# Editing a nanobody against a Chloroflexota glutaredoxin-domain protein

How can a binder cover an oily patch that is ringed by charges? That is the problem at this largely helical site on a glutaredoxin domain-containing protein from Chloroflexota. Burying hydrophobic side chains is generally favourable, but polar groups buried with them need partners to replace water.

Target: MAIDNITVYSSNMCGACEMVKAFLALRKVTFIERNVSTDLEGRKDLMKMGYATTPVTIIGDIHISGFDAKQIDKALKDLDTSKNEQP

Starting nanobody: EVQLQASGGGFVQPGGSLRLSCAASGYISSNYFIGWFRQAPGKEREFVSAISGGDDPLTYYADSVKGRFTISRDNSKNTVYLQMNSLRAEDTATYYCAPLTASALDGRIDDDKYWGQGTQVTVSS

In silico complex, binder last:
């Protein structure tokens, strides 16, 4: 899995953010974390994409708002397929 | 604020079964990620199993318990269960249920309020 394809926008005192990161850890997936409480450029990027709250998880081209294990799982599966050959 | 309370521990013979319960005392979203951890004397707390929310939840197990333990949830009762079958002496531990967070998985949480008292499982002849 490529680190560059997975980013989690998070914030301080965010329980759902912690759950997203836990889910990715259980899937043995590495990711880049952009904590918008301390990362102004990350906050600007998040707002440009049209999101007002965290977490937002970006897997390839897929954006997932909040903790949603099924959507994250599907996006991870789709990313693996695209890197190994797509029909 | 959600508080999780583990119960159902006890003494059991090797090969026996127990079912642990993890009851939420406040509102809990059906998407809430919940995990079981355990700590034996002299060892670090370790991950056992986790369950996501939703109608078709995803489940995860530590390699040491796969095939013997089954995690499930009953959203109508706001409760997560851990069915433990084919119990072994090495399963003896205090079992905790808690929110499944990155901080908990990394062993970065020592707070007794986060973990609660847990429930003791003792597997001995």

All structures and binding outcomes here come from computation, and none has been measured. Numbering is sequential along each chain, not by an antibody scheme. Edits are always to the binder, and each step is compared with the parent, the best design so far.

## N31→Y + A102→Y

Q: Binder N31 in CDR1 grazes target F67, while A102 in CDR3 lies against K21 and hydrogen-bonds to E18 through its backbone. Is the N31→Y + A102→Y variant predicted to bind worse than the parent?

A: Yes, worse, so the parent stays. Y102 spreads over target K21, A22, A25 and F31 but loses the backbone-to-backbone bond with E18. Y31 finds no steady partner, and binder Y32 leaves target M19. The added bulk may unseat either loop.

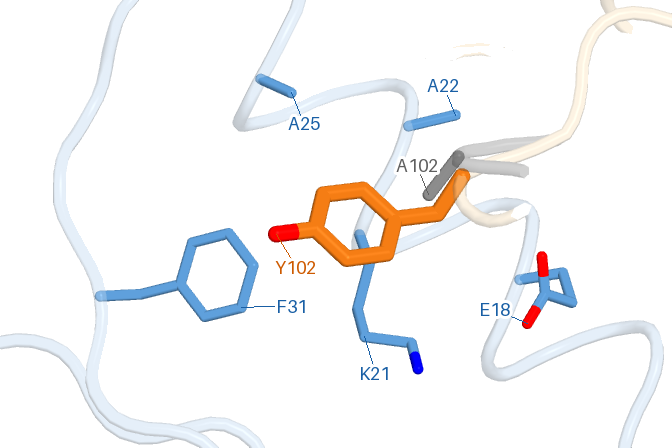
A102→Y near target E18, K21, A22, A25 and F31, with the old side chain gray, the new one orange and target residues blue. In every panel, a dashed line is a polar contact in that particular model; only those that persist from model to model count as bonds in the text.

## L58→I + L100→I

Q: Binder L58 in CDR2 rests on target F23, A69 and D73, and L100 in CDR3 on A22 and L26. What is the expected outcome of L58→I + L100→I?

A: Probably much weaker binding, with no reliable pose, so both are dropped. Isoleucine is just as oily but branches nearer the backbone, suggesting that shape matters at one or both positions.

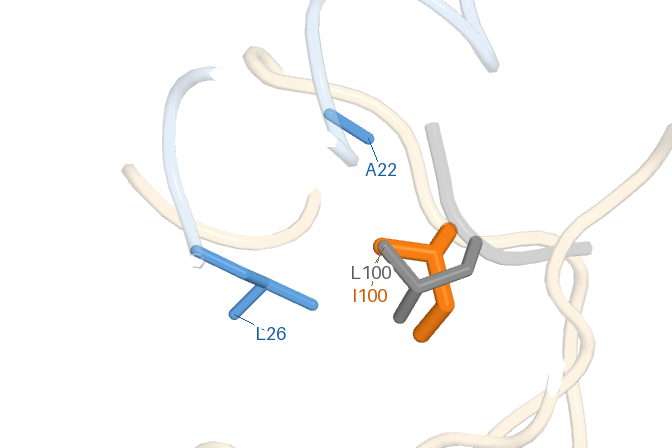
L100→I overlaid on the parent's pose, beside target A22 and L26.

## N31→S + D56→G

Q: Binder N31 only brushes target F67, as D56 in CDR2 does K70. How is N31→S + D56→G predicted to affect complex formation?

A: The model favours it, and this becomes the parent. S31 skims target M19 and F67, and G56 has no steady contact, but the backbone of binder D55 now hydrogen-bonds to target K70. Glycine may let CDR2 settle differently, though neither edit is tested alone.

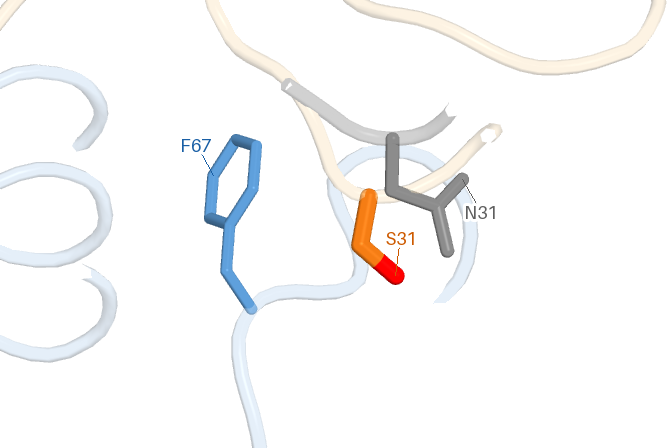
N31→S beside target F67.

## S31→N + L58→Y

Q: Binder S31 skims target M19 and F67, and L58 covers F23, A69 and D73. Does S31→N + L58→Y favour or disfavour predicted binding?

A: It does neither, and the parent stays. Y58 adds contact with target K70 and a hydrogen bond to D73, while N31 grazes F67 and A69. Binder D55 trades its backbone bond to K70 for a salt bridge. The contacts do not explain why these additions bring no gain.

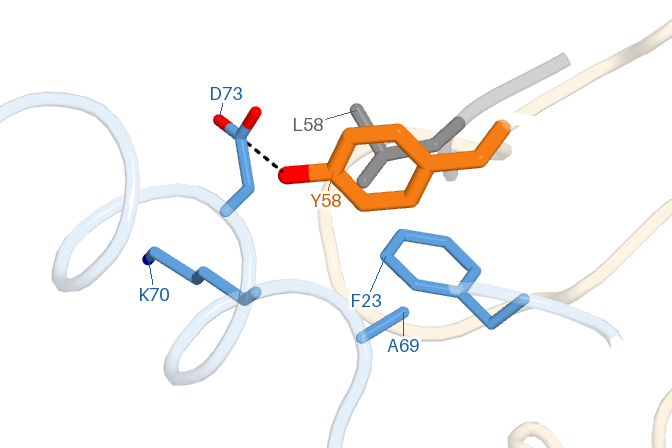
L58→Y among target F23, A69, K70 and D73.

## L100→W + L105→I

Q: Both CDR3 leucines sit on target A22 and L26. Which way does predicted binding move with L100→W + L105→I?

A: Sharply downward, with no credible pose, so neither is kept. Tryptophan may be too large for this stretch of helix, or isoleucine the wrong shape.

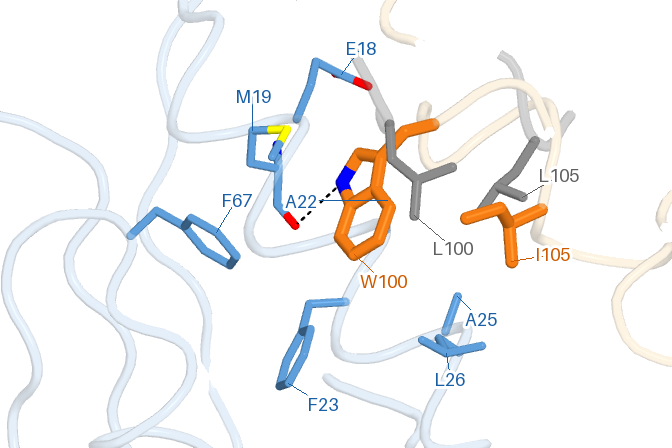
L100→W + L105→I with target E18, M19, A22, F23, A25, L26 and F67.

## S31→N + S52→V

Q: Binder S31 lightly touches target M19 and F67, and S52 in CDR2 just reaches A69. Is S31→N + S52→V positive, negative or null for predicted affinity?

A: Positive, most likely, and both carry forward. V52 nestles against target F23, F67 and A69, while N31 rests on F67 and hydrogen-bonds to the backbone of A69. Valine plausibly fills a hydrophobic gap that serine left open and may help seat N31, but the gain belongs to the pair.

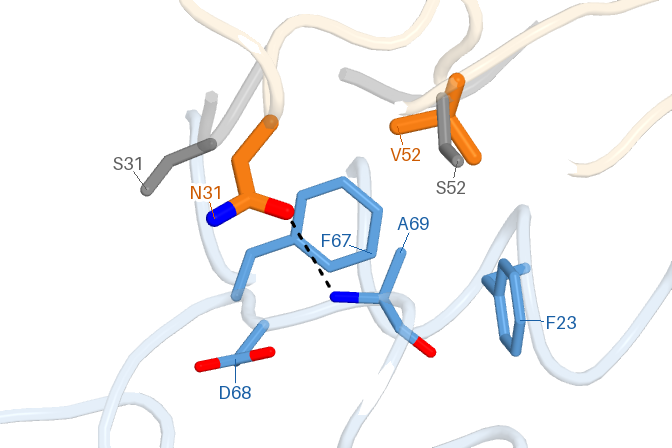
S31→N + S52→V near target F23, F67, D68 and A69.

## N31→G + A102→M

Q: Binder N31 now engages target F67 and the A69 backbone, while A102 touches K21 and bonds to E18. Is the N31→G + A102→M variant predicted to bind worse than the parent?

A: Yes, far worse, and it is discarded. G31 makes no steady contact, and M102 reaches target K21 and F31 but gives up the E18 bonds. Binder D55 also loses its bond to K70, and L58 its contact with A69. Losing polar anchors on both sides of the patch probably outweighs methionine's reach.

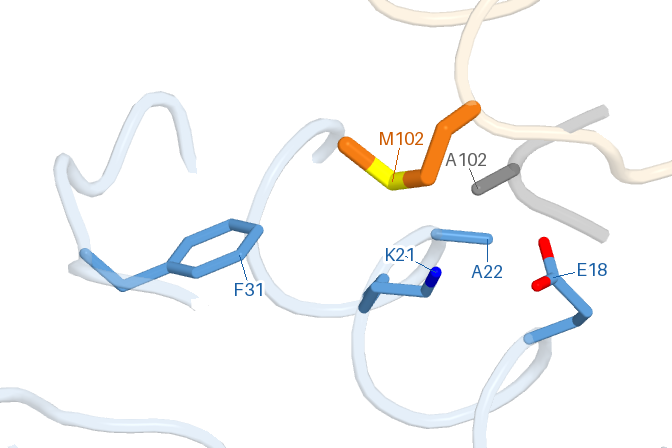
A102→M near target E18, K21, A22 and F31.

## V52→N + D55→E

Q: Binder V52 sits against target F23, F67 and A69, and the backbone of D55 bonds to K70. What is the expected outcome of V52→N + D55→E?

A: Probably greatly diminished binding, so the parent stands. N52 only grazes target A69, and E55 only grazes K70. Binder N31 gains a bond to the F67 backbone, but binder F33 loses M19, A22 and L26. A polar amide may suit the oily gap poorly, though E55 could share the blame.

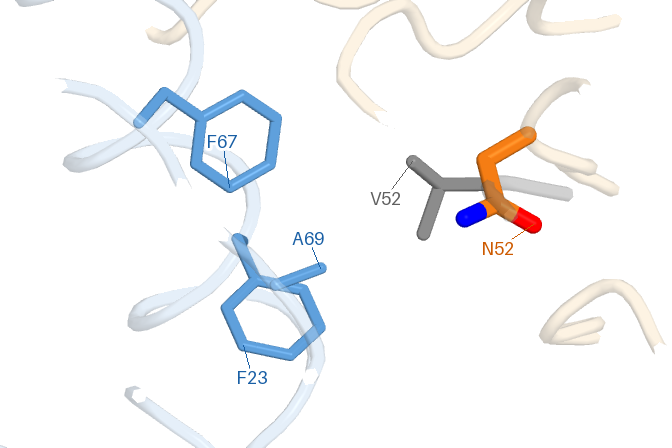
V52→N beside target F23, F67 and A69.

## D55→N

Q: Binder D55 in CDR2 hydrogen-bonds to target K70 through its backbone. How is D55→N predicted to affect complex formation?

A: It should leave it about the same, and D55 stays. N55 makes the same backbone bond, suggesting that the negative charge contributes little here.

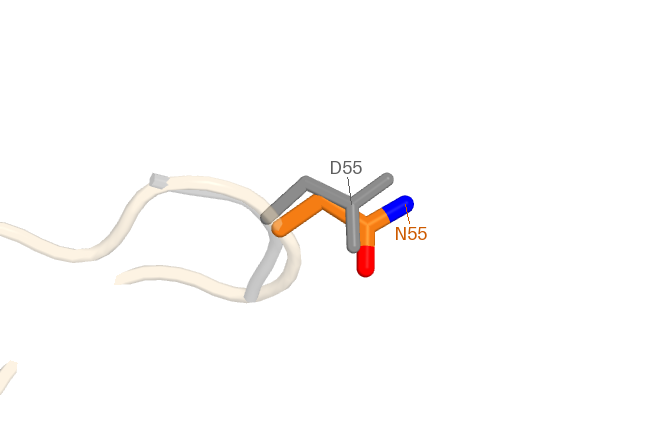
D55→N, with no target residue near enough to be drawn.

## F33→L + S103→L

Q: Binder F33 in CDR1 spans target M19, A22, F23, L26 and F67, while S103 in CDR3 bonds to E18 through backbone and side chain. Does F33→L + S103→L favour or disfavour predicted binding?

A: It strongly disfavours it, leaving no trustworthy pose, and is set aside. Leucine offers less surface than the central ring and cannot replace serine's hydroxyl. Either loss could be responsible.

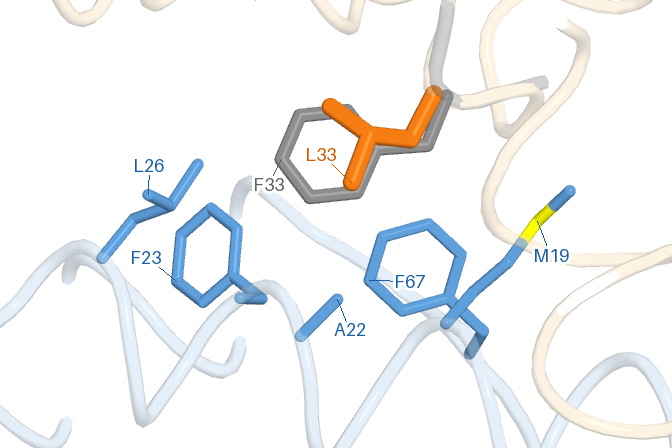
F33→L overlaid on the parent's pose, among target M19, A22, F23, L26 and F67.

## V52→P + S103→G

Q: Binder V52 meets target F23, F67 and A69, and S103 holds E18. Which way does predicted binding move with V52→P + S103→G?

A: Steeply downward, with no dependable pose, so the parent remains. Proline may distort the backbone at the start of CDR2, while glycine removes the hydroxyl and may loosen CDR3.

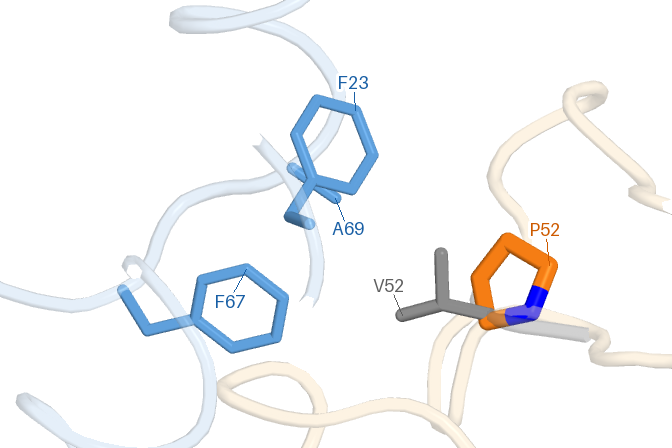
V52→P overlaid on the parent's pose, beside target F23, F67 and A69.

## T101→N + A102→H

Q: Binder T101 in CDR3 leans on target E18, and A102 bonds to E18 and touches K21. Is T101→N + A102→H positive, negative or null for predicted affinity?

A: Strongly negative, most likely, and neither is kept. No convincing pose emerges. The new side chains may disturb the close backbone approach to E18.

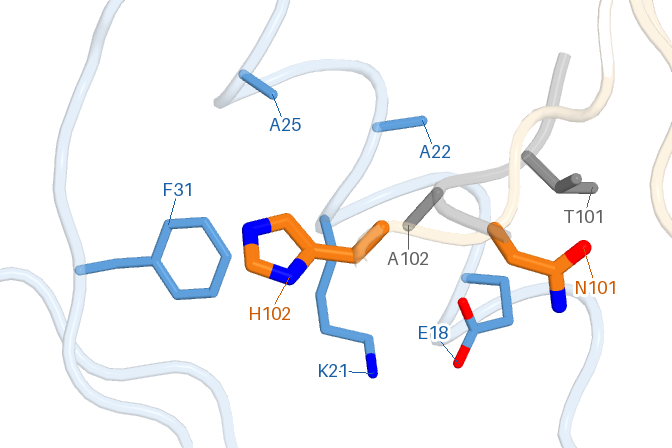
T101→N + A102→H with target E18, K21, A22, A25 and F31.

## L58→Y

Q: Binder L58 lies on target F23, A69 and D73, in a parent that now carries N31 and V52. Is the L58→Y variant predicted to bind worse than the parent?

A: No, it is predicted to bind better and becomes the parent. Y58 keeps those contacts, adds target K70 and hydrogen-bonds to D73. Binder N31 gains contact with D68, while D55 loses its backbone bond to K70.

Tyrosine seems suited to this boundary, offering a ring to the oily side and a hydroxyl to the acid. The earlier variant with N31 and Y58 brought no gain and differs only in having S52, so the benefit may depend on V52.

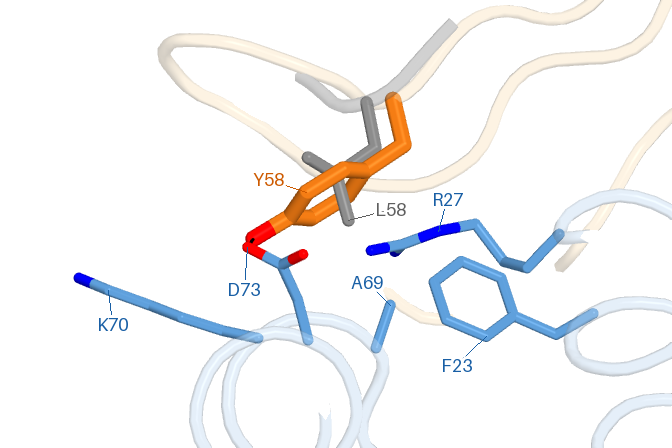
L58→Y among target F23, R27, A69, K70 and D73.

## N31→Y + Y58→K

Q: Binder N31 touches target F67 and D68 and bonds to the A69 backbone, while Y58 covers F23, A69 and K70 and bonds to D73. What is the expected outcome of N31→Y + Y58→K?

A: Probably far weaker binding, with no reliable pose, so both are dropped. Lysine could in principle pair with target D73, but it lacks the ring and may repel K70. Y31 also removes the amide that suited the target's backbone.

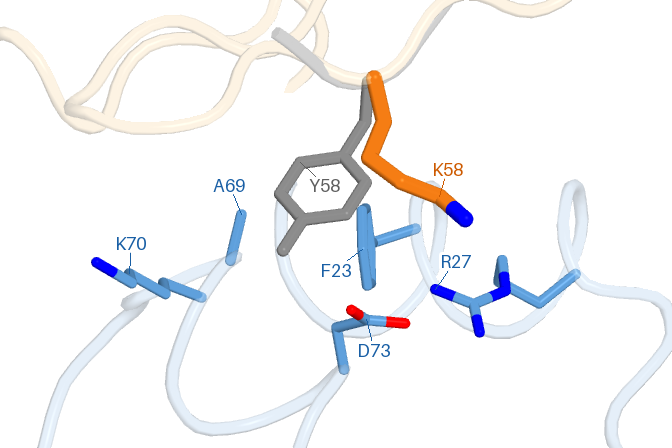
Y58→K overlaid on the parent's pose, near target F23, R27, A69, K70 and D73.

## Y58→D + A102→S

Q: Binder Y58 lies across target F23, A69, K70 and D73, bonding to D73, while A102 bonds to E18 and touches K21. How is Y58→D + A102→S predicted to affect complex formation?

A: The model strongly disfavours it and settles on no pose, so the parent stays. Aspartate may repel target D73 and leave F23 uncovered. The smaller change to serine cannot be judged separately.

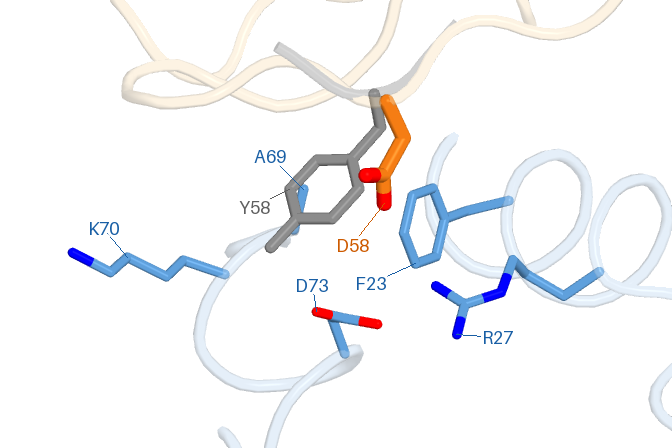
Y58→D overlaid on the parent's pose, near target F23, R27, A69, K70 and D73.

## L105→F

Q: Binder L105 in CDR3 rests on target A22 and L26. Does L105→F favour or disfavour predicted binding?

A: It strongly disfavours it, yields no credible pose and is not kept. This lone edit preserves hydrophobicity, so a poor fit of the larger, rigid ring is the likely cause.

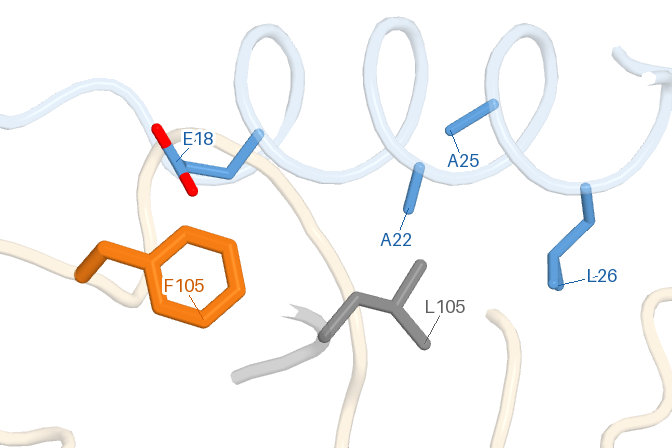
L105→F overlaid on the parent's pose, beside target E18, A22, A25 and L26.

## What this target wants

The best design carries S52→V + D56→G + L58→Y, with N31 restored. It has a confidently modelled interface and is predicted to bind far better than the start.

Best design: EVQLQASGGGFVQPGGSLRLSCAASGYISSNYFIGWFRQAPGKEREFVSAIVGGDGPYTYYADSVKGRFTISRDNSKNTVYLQMNSLRAEDTATYYCAPLTASALDGRIDDDKYWGQGTQVTVSS

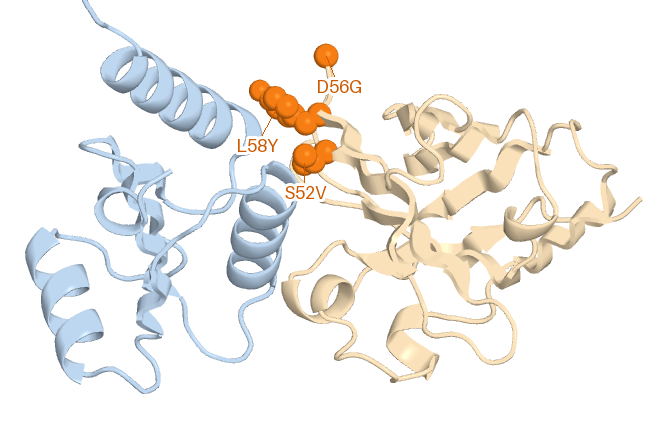
The whole final complex, with the target pale blue, the binder pale orange and side chains that differ from the start as orange spheres.

The predictions favour closely fitted hydrophobic side chains at the centre. Binder F33 spans the patch, V52 meets target F23, F67 and A69, and L100 and L105 cover A22 and L26. Binder Y32 adds contact with target M19, and framework F47 and Y60 with L26, though these three were never edited.

At the rim, they favour uncharged hydrogen-bonding groups: binder N31 for the target's A69 backbone, Y58 for D73, and the compact T101, A102 and S103 stretch for E18. The charge at binder position 55 appears dispensable.

They argue against a ring at binder position 105 and, less certainly because the edits came in pairs, against bulk at 31, 100 or 102, isoleucine in place of the interface leucines, a polar residue or proline at 52, a charge at 58, and replacing F33 or S103.